Refining a minibinder against a Hydrotalea acyl-CoA thioesterase

The target is an acyl-CoA thioesterase from Hydrotalea, possibly a single domain of it.

Target sequence: MKAKSPKISATTKTEIVCPNDTNPMGILQGSRLLKWMDIAGAICAQTHTGTICVTAAVYKADFKNTVQVGNIISIHATITRTFNTSMEVFVKAYACSVLEGQPYLISEAYFCFVALDHIAKKRR

Starting 84-residue minibinder: MRNVVMDIMMRGAEIAEEENGGAQNYSASAKIDYDADPPVLDFYVLKPNGKALPILRKNLETGEEEIIPPEEYESRGVSYEDVR

The target's site combines a helical face (G30, S31, L34, K35, D38) with a mostly extended stretch from V54 to F63 and nearby loops. The binder's first helix lies against that face, while its first strand pairs with the target's backbone. All structures and binding outcomes here are calculated, not measured.

Each round makes substitutions in the parent, the best design so far. Substituted residues always belong to the binder, and the residues they touch belong to the target.

Round 1. The substitutions are E14->D, S29->A and D82->E. E14 hydrogen-bonds to target S31 and S29 to the K60 backbone, while D82 has no lasting contact. As a result of these changes, predicted affinity is gained, and the variant becomes the parent. The shorter D14 keeps its bond, A29 rests against Y59, and E82 stays free. A methyl group may suit that aromatic neighbor, though its contribution is not isolated.

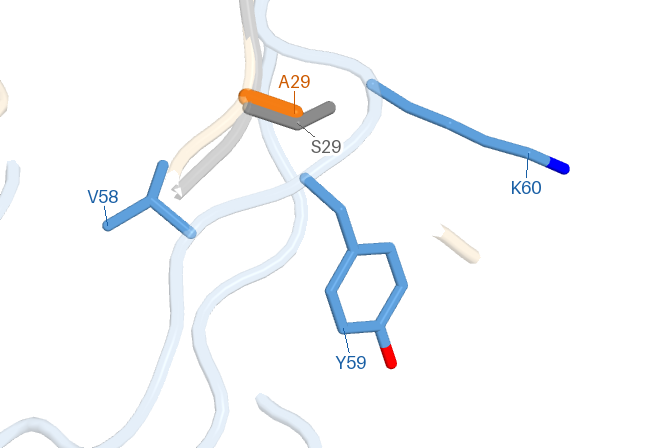
S29->A near target V58, Y59 and K60, with the old side chain gray, the new one orange and target residues blue. Each close-up shows one of several predicted models, with close polar atoms joined by dashes; only those that persist from model to model count as bonds in the text.

Round 2. N3->L, V5->H, M10->L and E17->L span the first helix and the loop before it. N3 and E17 hydrogen-bond to the target backbone at T55 and G30, V5 touches A56 and A57, and M10 touches S31 and K35. The set is expected to weaken binding greatly. No reliable binding arrangement emerges, perhaps because leucine side chains cannot supply either hydrogen bond.

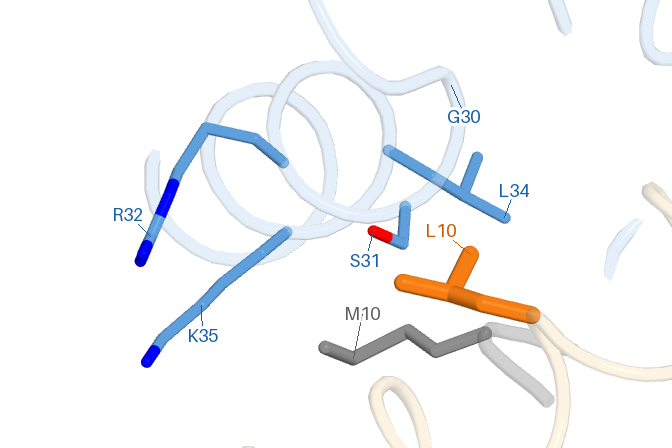
M10->L near target S31, L34 and K35.

Round 3. M9->E, E17->D and L46->N alter contacts with target L34 and V58, G30, and K60, respectively. The variant is likely to bind much less avidly than the parent. Its placement is uncertain, but burying a charge between leucine and valine is a plausible cost.

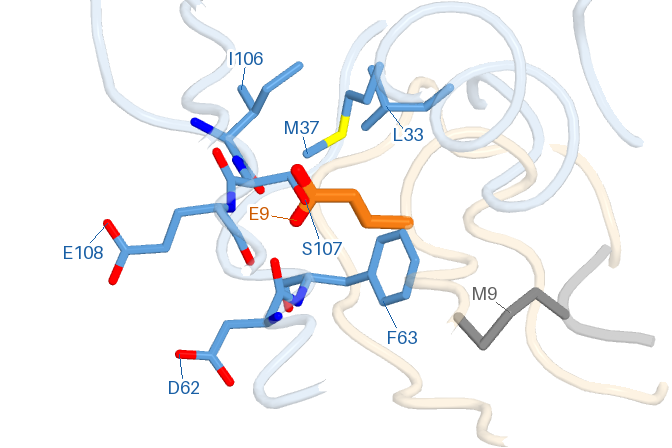
M9->E, overlaid on the parent's pose, with target L33, M37 and F63.

Round 4. N3->H, M10->L and E17->L revisit the contacts with target T55 and the helical face, while Y80->E changes a loop residue grazing K60. These substitutions in the binder are expected to lower affinity sharply. L10 adds contact with L34, and E80 hydrogen-bonds to Y59 and forms a salt bridge with K60. However, H3 and L17 lose the bonds to the target backbone, which may outweigh those additions.

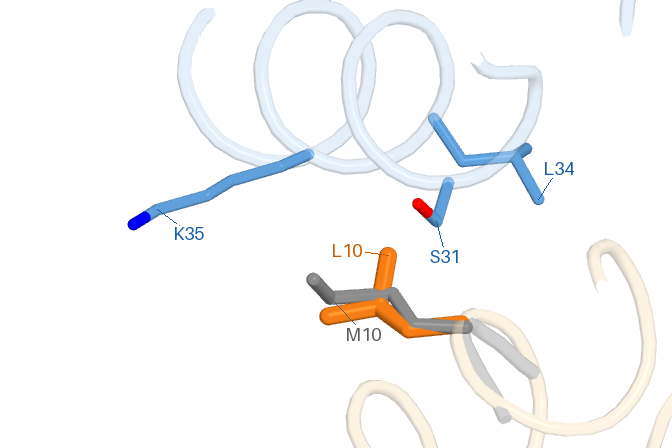
M10->L beside target S31, L34 and K35.

Round 5. Here N3->F, Q24->L and S27->G are examined. N3 bonds to target T55, loop residue Q24 bonds to the L28 backbone and touches T66, and S27 bonds to D62. Predicted binding is greatly diminished, with no dependable model of the complex. These side-chain hydrogen bonds become impossible, and glycine may also loosen the strand.

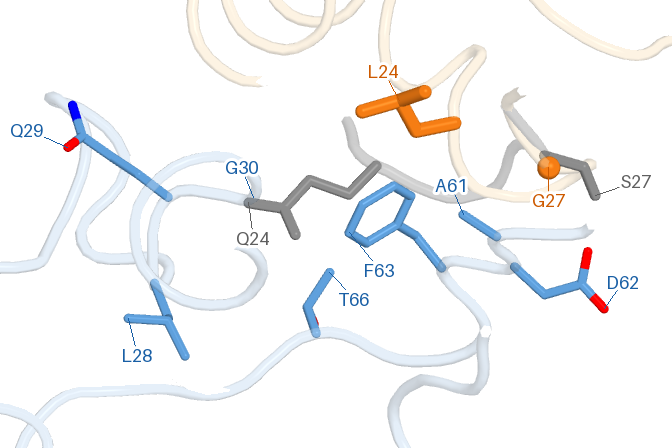
Q24->L and S27->G, overlaid on the parent's pose, near target L28, D62 and T66.

Round 6. M10->L, E17->R and Y80->V replace residues meeting target S31 and K35, G30, and, faintly, K60. The prediction flags a possible large affinity loss. L10 retains only S31, R17 and V80 make no lasting contact, and binder D14 and Q24 lose their hydrogen bonds. Reversing the charge at position 17 may unsettle the helix's seating.

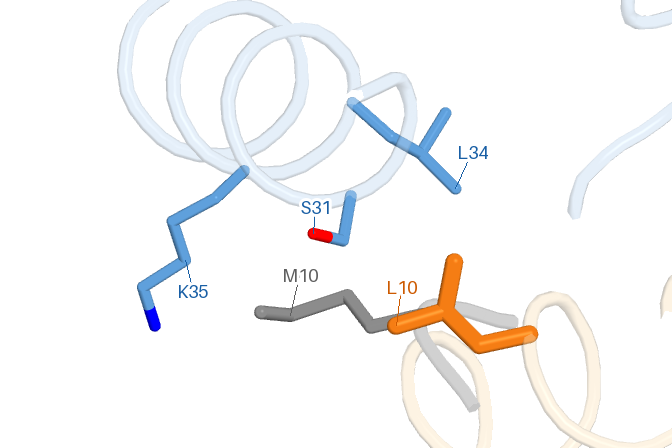
M10->L with target S31, L34 and K35.

Round 7. E17->D and Q24->L alter the partners of target G30 and L28, and Y26->H changes a strand residue lying against F63. As a result, much predicted affinity is lost. H26 keeps the backbone pairing but not the packing, L24 meets F63, and D17 only grazes N23. Aspartate may be too short to reach G30.

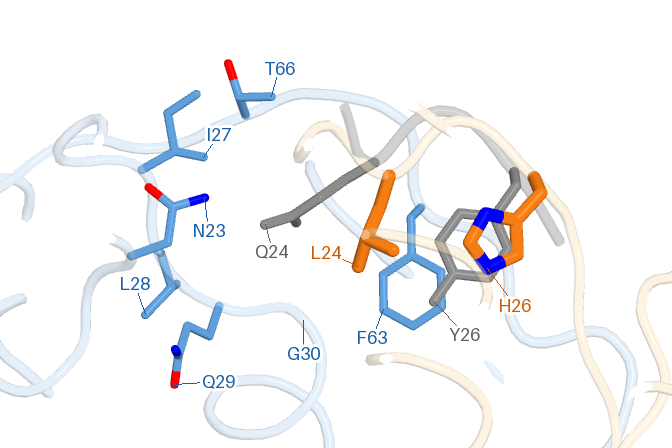
Q24->L and Y26->H near target L28, G30 and F63.

Round 8. G22->R changes a loop glycine grazing target N23 and M25. In the strand, N25->M and A29->V alter light contacts with F63 and K64 and packing against Y59. Together they are expected to weaken binding severely. The binder cannot be placed reliably, so the cause is unclear, though the loop may need glycine's flexibility.

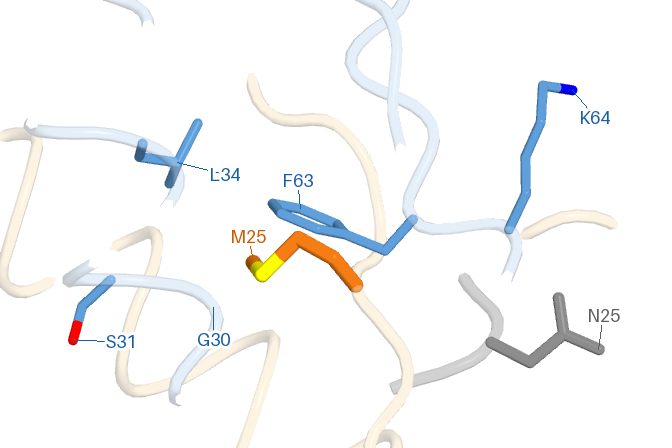
N25->M, overlaid on the parent's pose, with target S31, F63 and K64.

Round 9. G21->K, Q24->L and N25->Y surround the strand's start. G21 brushes target M25, Q24 meets L28 and T66, and N25 brushes F63 and K64. The variant is likely to bind about as well as the parent, which is retained. K21 still brushes M25, L24 meets G30 and F63, and Y25 lies along K64, N65 and T66. New packing may offset the lost L28 bond, so leucine at position 24 need not explain the earlier losses.

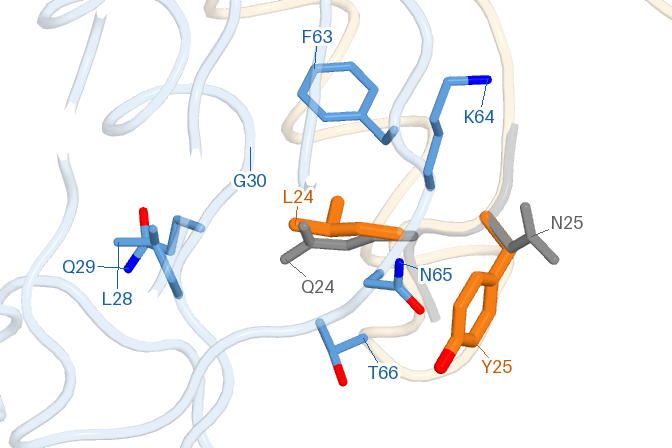
Q24->L and N25->Y near target G30 and F63 through T66.

Round 10. I8->L in the helix, D42->N in the second strand, and P48->K and N49->D in a loop all replace residues without lasting target contact. These substitutions in the binder are expected to raise affinity, and all pass into the new parent. None gains a contact, though binder Q24 trades its L28 bond for packing against N65. The contacts do not explain the gain, which might arise within the binder's own fold.

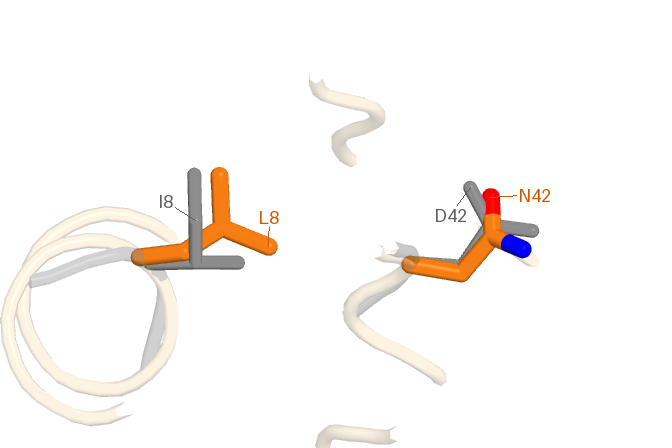
I8->L and D42->N, with no target residue near enough to draw.

Round 11. Here M10->E, D14->A, A23->V and Q24->L are examined. M10 and D14 share target S31, A23 grazes L28, F63 and T66, and Q24 touches N65 and T66. Modelled binding is strongly diminished. E10 still meets S31 and K35, V23 grazes T66, and L24 shifts to G30 and F63. A14 loses the S31 bond and binder N25 its pairing with F63, both plausible costs.

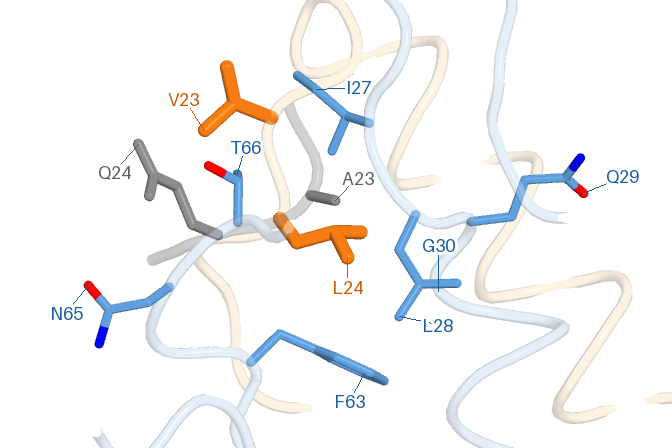
Q24->L and A23->V near target G30, F63 and T66.

Round 12. The substitutions are N3->K, S27->A, A28->V and R84->L. N3, S27 and A28 bond to target T55, D62 and A61, while terminal R84 forms a salt bridge with E88 near the like-charged R81. The prediction flags a possible steep affinity loss. V28 maintains strand pairing, A27 touches D62 and L84 finds Y59, but K3 disengages. Greasy contacts seem a poor exchange for the polar ones removed.

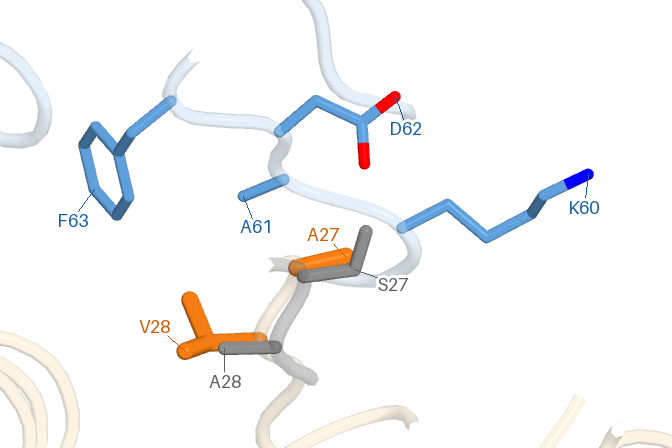
A28->V and S27->A along target K60 through F63.

Round 13. M6->V, M10->N, E17->T and R84->G come next. M6 nestles among target L34, D38, T55 and F111, M10 touches S31 and K35, E17 bonds to G30, and R84 pairs with E88. As a result of the set, predicted affinity falls heavily. No trustworthy complex emerges, and the shorter side chains probably cannot span the same gaps.

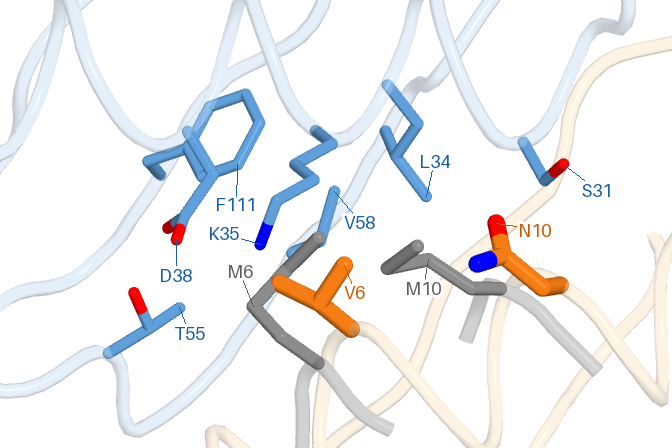
M6->V and M10->N near target L34, K35, D38 and F111.

Round 14. V5->L, E17->T, A23->L and A30->E alter packing at target A56 and A57, the G30 bond, light contacts around T66, and backbone pairing with V58. They are expected to weaken binding markedly. The new contacts are uncertain, but a charge beside hydrophobic V58 could compound the change at position 17.

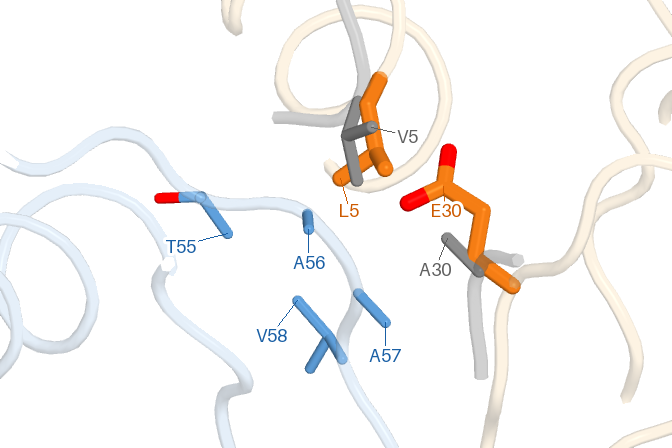
V5->L and A30->E along target T55 through V58.

Round 15. M1->V and V83->F change uncommitted residues near the chain ends, A13->H a helix residue grazing target S31 and L34, and A23->G one grazing L28, F63 and T66. The variant is likely to bind far less avidly than the parent. V1 reaches V54 and L116, F83 reaches Y59, G23 brushes F63, and H13 presses against G30, L34 and F63. Binder D14 and E17 lose their hydrogen bonds, suggesting that the bulkier histidine displaces them.

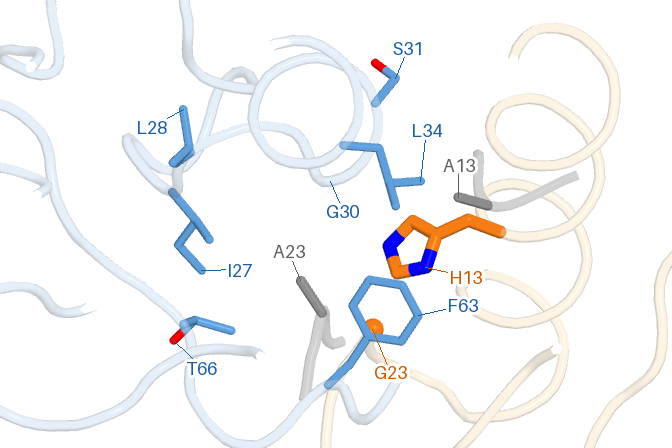
A13->H and A23->G near target G30, S31, L34 and F63.

Round 16. N3->I, M10->L and E17->R again alter contacts with target T55 and the helical face, and L46->T changes a second-strand residue skimming K60. These substitutions in the binder are expected to lower affinity greatly. The binding geometry is unresolved, possibly because both ends of the helix lose their polar anchors.

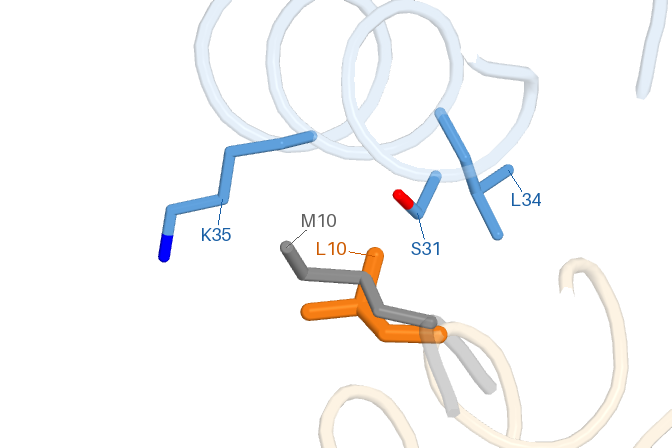
M10->L alongside target S31, L34 and K35.

Round 17. Here Q24->P, Y26->F, A28->I and R84->L are examined. The old residues meet target N65 and T66, F63, A61, and E88, respectively. Computed binding is greatly diminished. P24 moves to I27, F26 keeps F63, I28 adds packing against A61 and F63, and L84 meets Y59. The cost may lie in the lost salt bridge, or in binder M6 leaving F111 and N25 unpairing from F63.

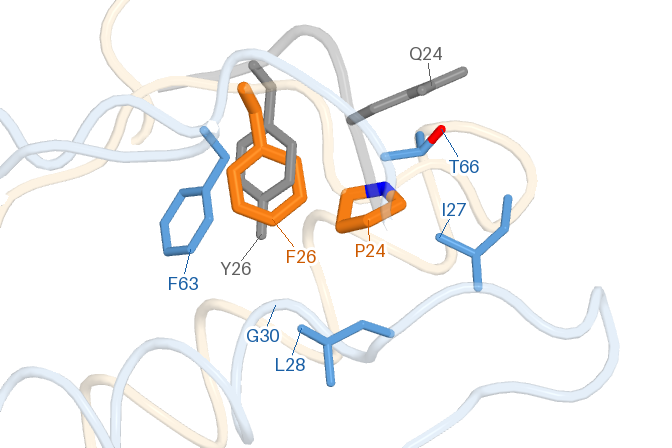
Q24->P and Y26->F, with the parent overlaid on the new pose, near target I27, F63 and T66.

Round 18. V5->G, M10->L, E17->M and A23->G change the partners of target A56 and A57, S31 and K35, G30, and, loosely, T66. The prediction flags a possible major affinity loss. No convincing docking remains. Glycine may destabilize the helix, and methionine is a poor stand-in for a hydrogen-bonding carboxylate.

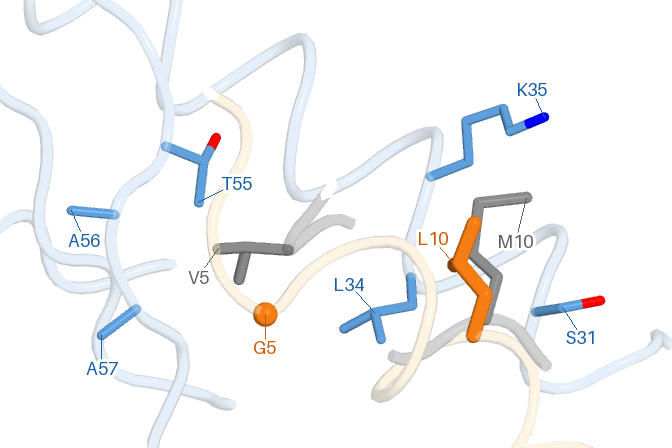
M10->L and V5->G near target S31, K35, A56 and A57.

Round 19. V5->Q, A30->V and L46->I replace residues that touch target A56 and A57, pair with V58, and skim K60. As a result, much predicted affinity is lost. Q5 keeps only A56, V30 preserves the pairing, and I46 has no lasting contact. Polar glutamine may suit the alanine patch poorly, though these modest changes do not fully explain the drop.

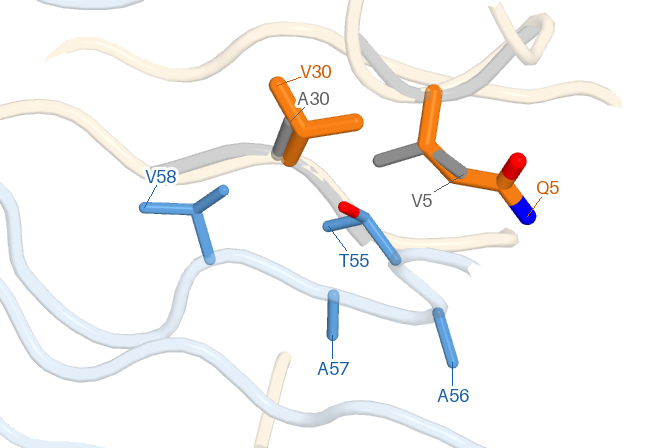
V5->Q and A30->V along target T55 through V58.

The best design is the round 10 variant, predicted to bind far better than the start. It carries I8->L, E14->D, S29->A, D42->N, P48->K, N49->D and D82->E.

Final sequence: MRNVVMDLMMRGADIAEEENGGAQNYSAAAKIDYDADPPVLNFYVLKKDGKALPILRKNLETGEEEIIPPEEYESRGVSYEEVR

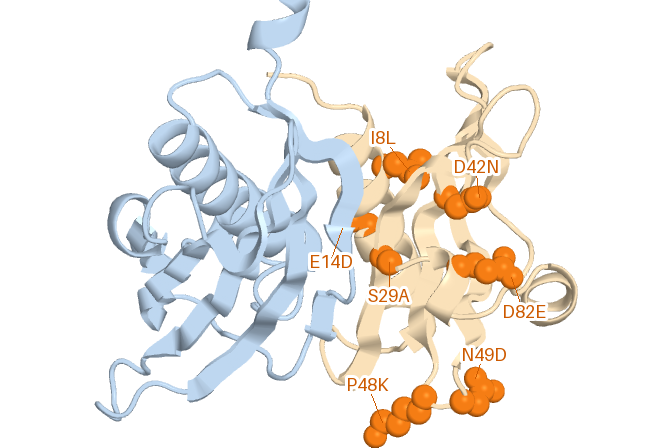
The final complex, with the target pale blue, the binder pale orange and side chains that differ from the start as orange spheres.

The predictions favor a binder helix with nonpolar packing and polar anchors. V5 covers target A56 and A57, while flexible M6, M9 and M10 fit around L34 and its neighbors. N3 bonds to target T55, an acidic residue at 14 to S31, and the long E17 to G30. Binder residues 25 to 30 pair with the target backbone, placing an aromatic residue at 26 against F63, serine at 27 against D62 and alanine at 29 against Y59. R84 supplies a positive charge for target E88.

The predictions disfavor trading those polar contacts for extra packing, shortening the methionines, crowding position 13, or putting charges at positions 9 and 30. They favor small interface adjustments and changes outside the contact surface. Because every substitution comes in a group, these preferences for individual positions remain inferences.